# Side-chain swaps in a minibinder for a TIGR00725 family protein

The target is a TIGR00725 family protein from Herbaspirillum.

Target sequence: MQLQDVDNQLSQETQEVLAQLAQRQAGANAIRQPVAIIGPGEATDEQKASALRIARALAGAGVPIICGGKGGVMEAAAQGARDAGGLVIGILPDADAASGNAYLSVVLPTGLGEARNAVIASSAICLIAVGGGWGTISEMALGLKWNKPVFATYDAEKIPGIQQFDSVEMLIFRVAGWLCG

Starting binder: NPIIEFKIAFKRAWLEALEMVMNMATSIYNNTSSKEKKKKYRDAYQEVSDWYDYTMRRLEKLLAMR

The two are predicted to dock like this:
């Protein structure tokens, strides 16, 4: 990945940790649990841009992405993962696979309604919240309850135990660093 | 039936999440003097409580199918 081609705002340190993660993901010890990207179905342009950038960086390093499969942050994350040629799994609240956004690699209709958020939190190695309303906060709470790291953008609700970041680059750096071990 | 047990497990987990959020909203409501924050977290509690009640009713139907 060239500095000018993808995101020339990413520091050399962040690009280096993503390259290290990509090397791990190409080998025998690849992380197989996905990273969850969660957030509102009706999102601001800034929230969509953040979700897309985070998903593109992580999926570009070979990390599978999991999301709720609908609009807003979920759709932007799926688009970012697809743009990077990566894998994104949608866990839909409906029993109808056709209701998922167009960017999903794998569409899993559950019919669980909002309780499908527990499947997302259970499946994920860590959760990344981009903004969010009370549904996103509830997913963050499950992540914390199940001892999974929860990372969040600055505009997510501040709750005890999450790791919150003023910039998307710092979030990417910390998540990628944590995934590398 | 493994499918019913699967659905029961995840609805129980979701109910726990909703309860945690209601407890958080109550705590913030009780510890702020901001009228704006009090209204925000009272409204949040009510909204999440409605989701809790709905999810509980769906869980009760699943439990009756055991």
């Amino acid at each position: 990945m060239q500095l000018q081609d993808v995101d020339n705002q990413l520091s050399q340190e962040t690009q280096e940790v993503l390259a290290q993660l990509a090397q791990r993901q190409a080998g025998a010890n690849a992380i197989r649990q996905p990273v969850a990207i969660i957030g509102p179905g009706e999102a601001t342009d800034e929230q969509k841009a953040s979700a897309l950038r985070i998903a593109r960086a992580l999926a570009g390093a070979g990390v599978p992405i999991i999301c709720g499969g609908k609009g807003g942050v979920m759709e932007a994350a799926a688009q970012g993962a697809r743009d990077a040629g990566g894998l994104v799994i949608g866990i839909l609240p409906d029993a109808d696979a056709a209701s998922g956004n167009a960017y999903l690699s794998v569409v899993l209709p559950t019919g669980l309604g909002e309780a499908r958020n527990a499947v997302i939190a259970s499946s994920a190695i860590c959760l990344i919240a981009v903004g969010g309303g009370w549904g996103t906060i509830s997913e963050m709470a499950l992540g914390l309850k199940w001892n999974k790291p929860v990372f969040a953008t600055y505009d997510a609700e501040k709750i005890p135990g999450i790791q919150q970041f003023d910039s998307v680059e710092m979030l990417i750096f910390r998540v990628a660093g944590w995934l590398c071990g | 039936n493994p499918i019913i047990e699967f659905k029961i497990a995840f609805k129980r987990a979701w109910l726990e999440a909703l309860e945690m959020v209601m407890n958080m909203a109550t705590s913030i409501y009780n510890n702020t003097s901001s009228k704006e924050k009090k209204k925000k977290y009272r409204d949040a509690y009510q909204e999440v409580s409605d989701w809790y009640d709905y999810t509980m009713r769906r869980l009760e139907k699943l439990l009756a199918m055991r």

All structures and outcomes are computed rather than measured, with each effect drawn from comparing predicted interfaces.

## Tyrosine in place of Trp14

Trp14, on the binder's first helix, rests against target Glu114, Ala115, Asn117, Ser138 and Glu139. Is a tyrosine design predicted to bind worse than the start?

Result: Yes, it is worse, with no reliable binding arrangement. The smaller ring probably cannot span this patch.

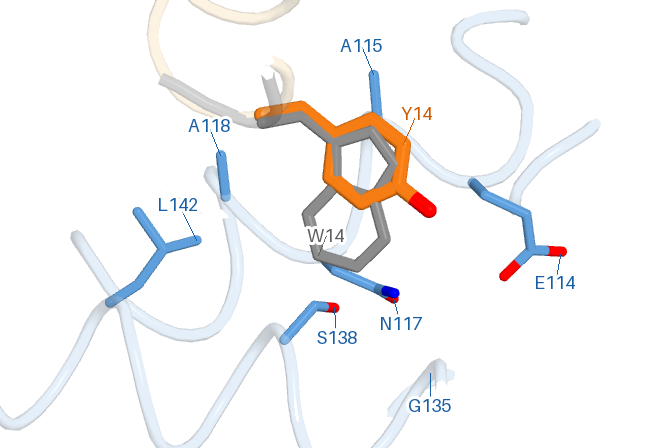
Tyrosine (orange) replaces Trp14 (gray) near target Glu114, Ala115 and Ser138 (blue). Dashes in these pictures mark polar contacts in a single prediction; a bond that most other predictions lack is treated as absent in the text.

## Asparagine in place of Trp14

What does putting asparagine against that same patch do to predicted affinity?

Result: It lowers it, and the binder's placement is again uncertain. Both swaps suggest a need for tryptophan's broad surface.

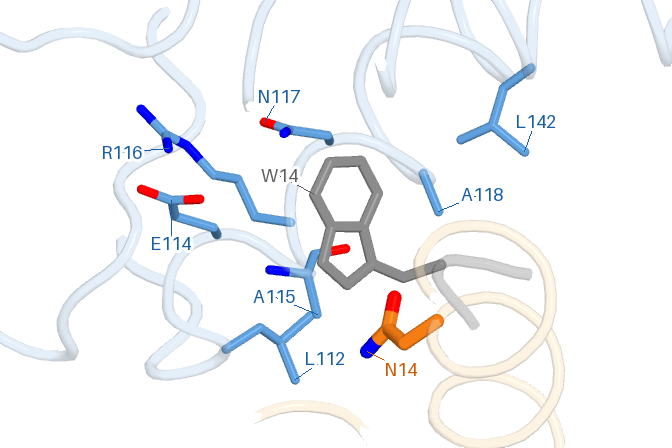
Asparagine replaces Trp14 near target Glu114, Ala115 and Asn117.

## Arginine in place of Lys11

The binder's first-helix Lys11 grazes target Leu112 and Ala115. Should an arginine design take priority?

Result: Not particularly; predicted binding is about unchanged. Arginine meets target Leu112 and hydrogen-bonds to its backbone and that of Gly111. Binder Met24 loses target Trp134, possibly offsetting this. Lysine stays.

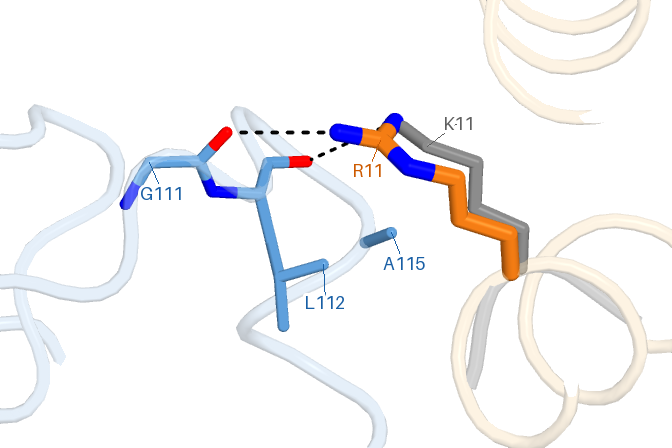
Arginine replaces Lys11 near target Gly111 and Leu112.

## Glutamate in place of Phe10

Binder Phe10, on the first helix, lies against target Ala118, Val119 and Ser122. Is the glutamate design expected to bind worse?

Result: Yes, and no dependable complex emerges. A charged group likely suits this largely nonpolar surface poorly.

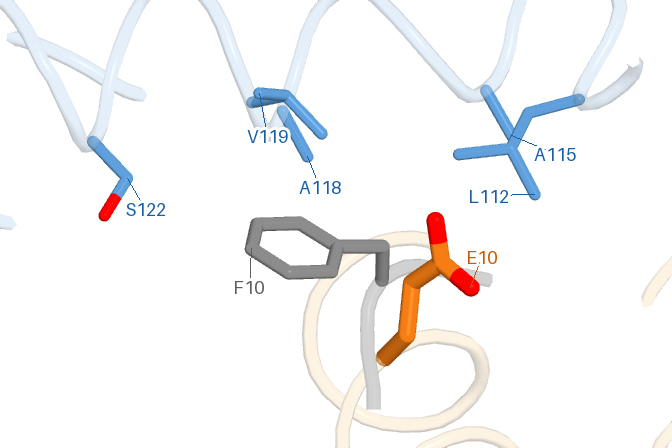
Glutamate replaces Phe10 near target Ala118, Val119 and Ser122.

## Tyrosine in place of Ala44

Ala44, on the binder's second helix, touches target Trp134. What does tyrosine do to modelled affinity?

Result: Nothing meaningful, so alanine stays. Tyrosine reaches target Ile137 instead. Target Trp134 trades binder Val21 and Met24 for Leu18 and Glu47, while binder Trp14 loses target Glu139. Gains and losses may cancel.

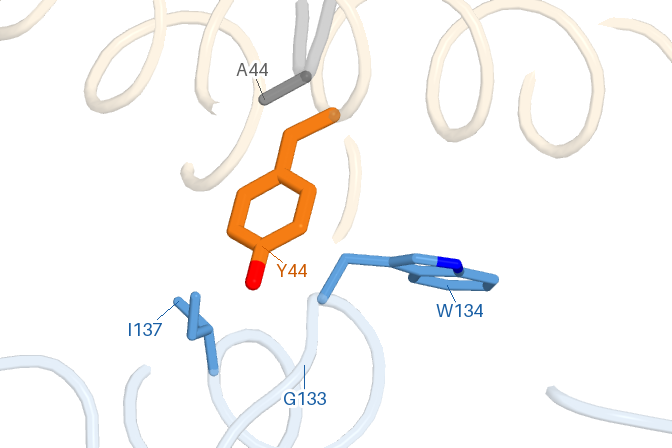
Tyrosine replaces Ala44 near target Trp134 and Ile137.

## Threonine in place of Tyr41

The binder's second-helix Tyr41 leans on target Trp134 and hydrogen-bonds to Glu157. Does threonine deserve priority?

Result: No; predicted binding falls, and the docking is uncertain. Threonine has a hydroxyl too, but is probably too short to reach both partners.

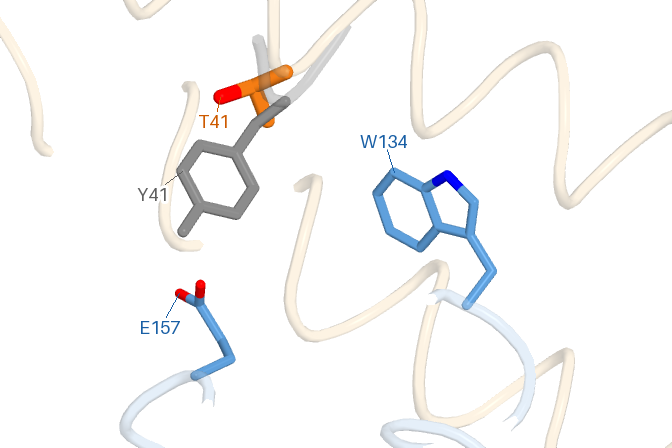
Threonine replaces Tyr41 near target Trp134 and Glu157.

## Glutamine in place of Glu47

Binder Glu47, on the second helix, only brushes target Trp134. Is the glutamine design predicted to bind worse?

Result: No, it is better, and becomes the best design so far. Glutamine's contact is just as faint, and binder Phe10 loses target Ser122, so the contacts do not explain the gain. Removing a negative charge might help.

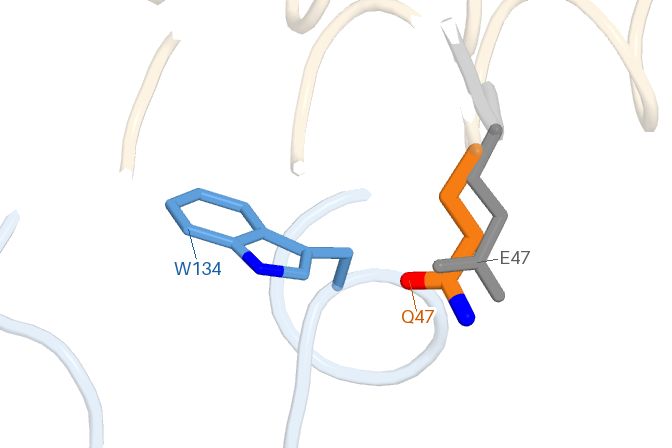
Glutamine replaces Glu47 near target Trp134.

## Tryptophan in place of Ile28

In the Gln47 binder, first-helix Ile28 has no consistent target partner. What does tryptophan do to predicted affinity?

Result: It raises it, and the swap is kept. Tryptophan meets target Trp134, Glu157 and Ile159, probably covering surface beyond isoleucine's reach. Binder Tyr41 adds packing against target Glu157, binder Met20 shifts from target Lys145 to Leu144, and binder Met24 loses target Ile159.

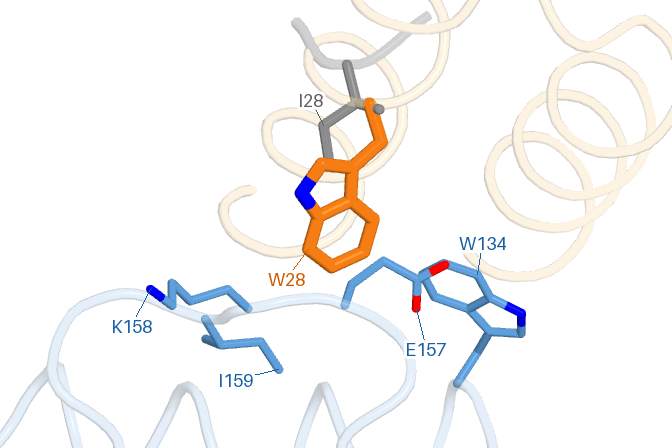
Tryptophan replaces Ile28 near target Trp134, Glu157 and Ile159.

## Glycine in place of Ala13

With Gln47 and Trp28 present, the binder's first-helix Ala13 nestles against target Lys145 and Trp146. Should glycine be prioritized?

Result: No; predicted binding falls sharply, leaving no trustworthy placement. Losing the methyl group may both remove a snug contact and loosen the helix.

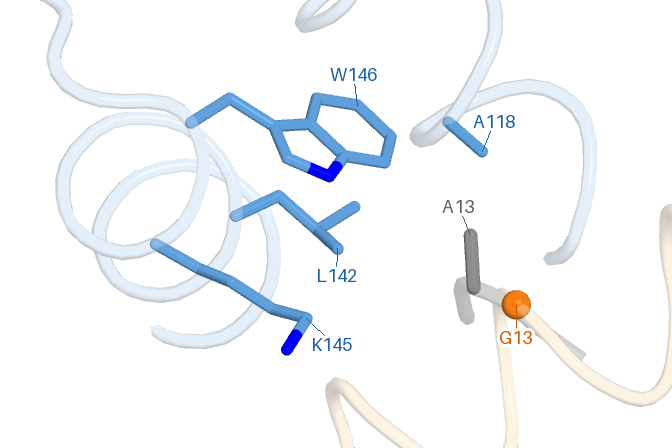
Glycine replaces Ala13 near target Lys145 and Trp146.

## Phenylalanine in place of Tyr41

Binder Tyr41 now lies against target Trp134 and Glu157, hydrogen-bonding to the latter. Is the phenylalanine design expected to bind worse than the best design so far?

Result: Yes, it is worse. The ring keeps target Trp134 but loses Glu157, and binder Met20 loses target Leu144. Since only the hydroxyl is removed, its hydrogen bond likely matters.

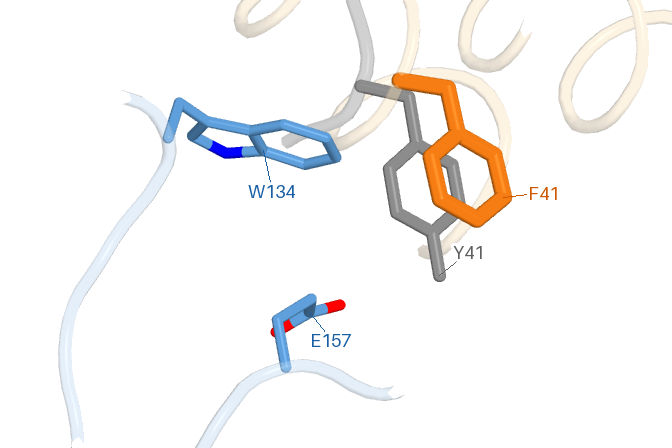
Phenylalanine replaces Tyr41 near target Trp134 and Glu157.

## Glutamine in place of Trp51

The binder's second-helix Trp51 covers target Trp134 and Gly135. How does glutamine affect computed affinity?

Result: It lowers it. Glutamine instead touches and hydrogen-bonds to target Glu114, apparently too little compensation for the lost nonpolar surface.

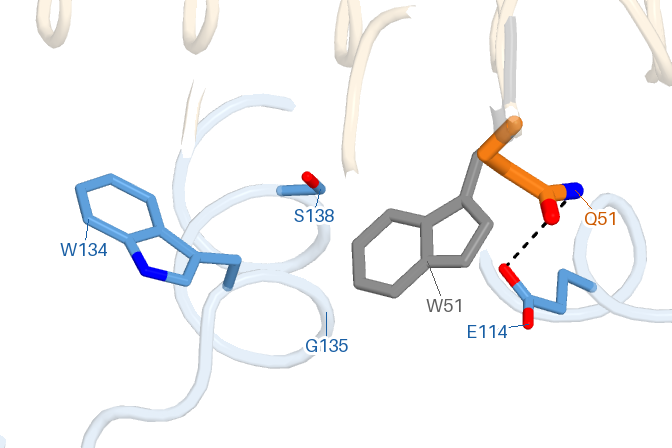
Glutamine replaces Trp51 near target Glu114, Trp134 and Gly135.

## Lysine in place of Tyr41

Binder Tyr41 spans target Trp134 and the acidic Glu157. Is a lysine design worth prioritizing?

Result: No; predicted binding drops steeply, with no reliable complex. A positive charge seemingly cannot replace the ring and hydroxyl together, a combination threonine and phenylalanine also lack.

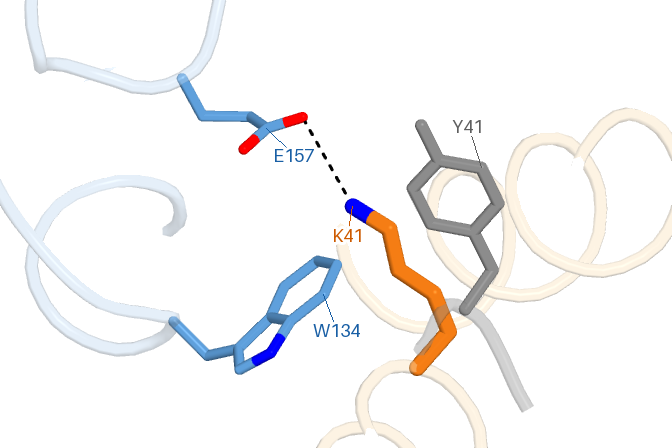
Lysine replaces Tyr41 near target Trp134 and Glu157.

## Glycine in place of Ala44

Binder Ala44 still sits against target Trp134. Is the glycine design predicted to bind worse than the best design so far?

Result: No, it is far better, and Gly44 is carried forward. Glycine only skims target Trp134, and no new contact explains the gain. Removing the methyl may let that ring settle better, although bulky tyrosine is tolerated in the starting design, with rearranged contacts.

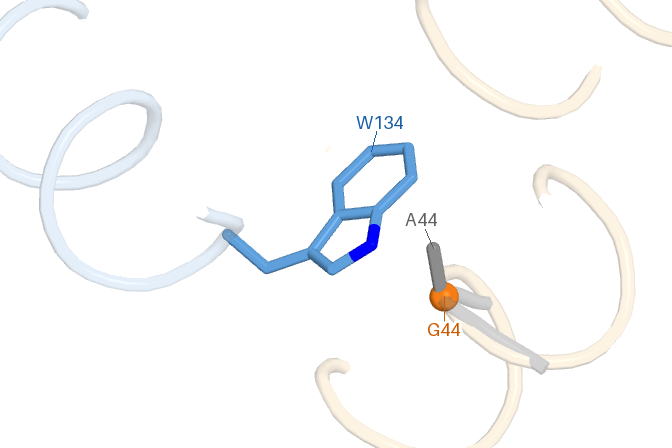
Glycine replaces Ala44 near target Trp134.

## Methionine in place of Trp51

In the Gly44 design, binder Trp51 still covers target Trp134 and Gly135. What does methionine do to predicted affinity?

Result: Affinity is expected to hold steady, so tryptophan stays. Methionine lightly touches target Glu114, Gly135 and Ser138. Binder Trp14 gains a hydrogen bond to target Glu114, and binder Gln47 settles against target Trp134. These gains and methionine's nonpolar character may supply what the glutamine swap does not.

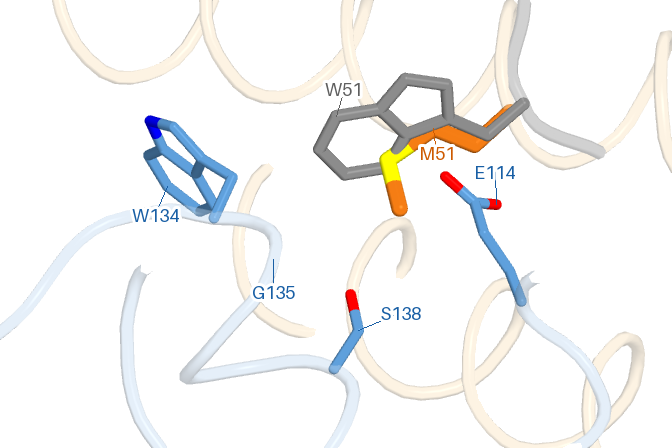
Methionine replaces Trp51 near target Glu114, Trp134 and Gly135.

## Lysine in place of Trp28

Binder Trp28 contacts target Trp134, Glu157 and Ile159. Should a lysine design take priority?

Result: No; predicted binding falls. Lysine forms a salt bridge with target Glu157 and a hydrogen bond to the backbone of Lys158, but these probably cannot repay the lost aromatic packing.

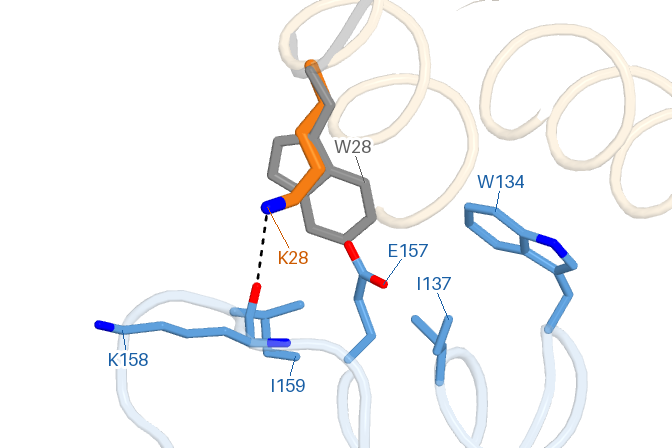
Lysine replaces Trp28 near target Trp134, Glu157 and Lys158.

## What the predictions favor

The best design overall combines Trp28, Gly44 and Gln47 and is predicted to bind far better than the start.

Final binder: NPIIEFKIAFKRAWLEALEMVMNMATSWYNNTSSKEKKKKYRDGYQQVSDWYDYTMRRLEKLLAMR

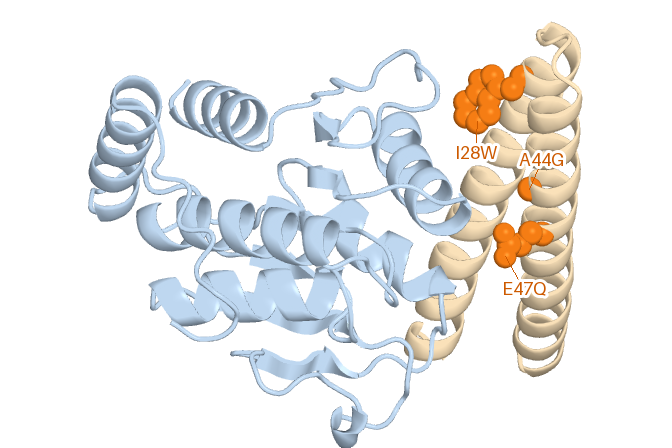
The final complex shows the target in pale blue, the binder in pale orange and the swapped side chains as orange spheres.

On the binder's first helix, the predictions favor large aromatics: Phe10 against target Ala118 and Val119, Trp14 across the patch around target Ala115 and Ser138, and Trp28 against target Trp134, Glu157 and Ile159. Binder Ala13 supplies a small contact with target Trp146.

The second helix gathers around target Trp134. Here the predictions favor a binder with tyrosine at 41, whose hydroxyl reaches target Glu157, glycine at 44, neutral glutamine at 47, and tryptophan or methionine at 51.

They disfavor shrinking binder Trp14, replacing Tyr41, or trading aromatic packing for charged or polar groups at 10, 28 and 51, even when new hydrogen bonds form. Glycine depends on its setting: strongly favored at 44, it is best avoided at 13.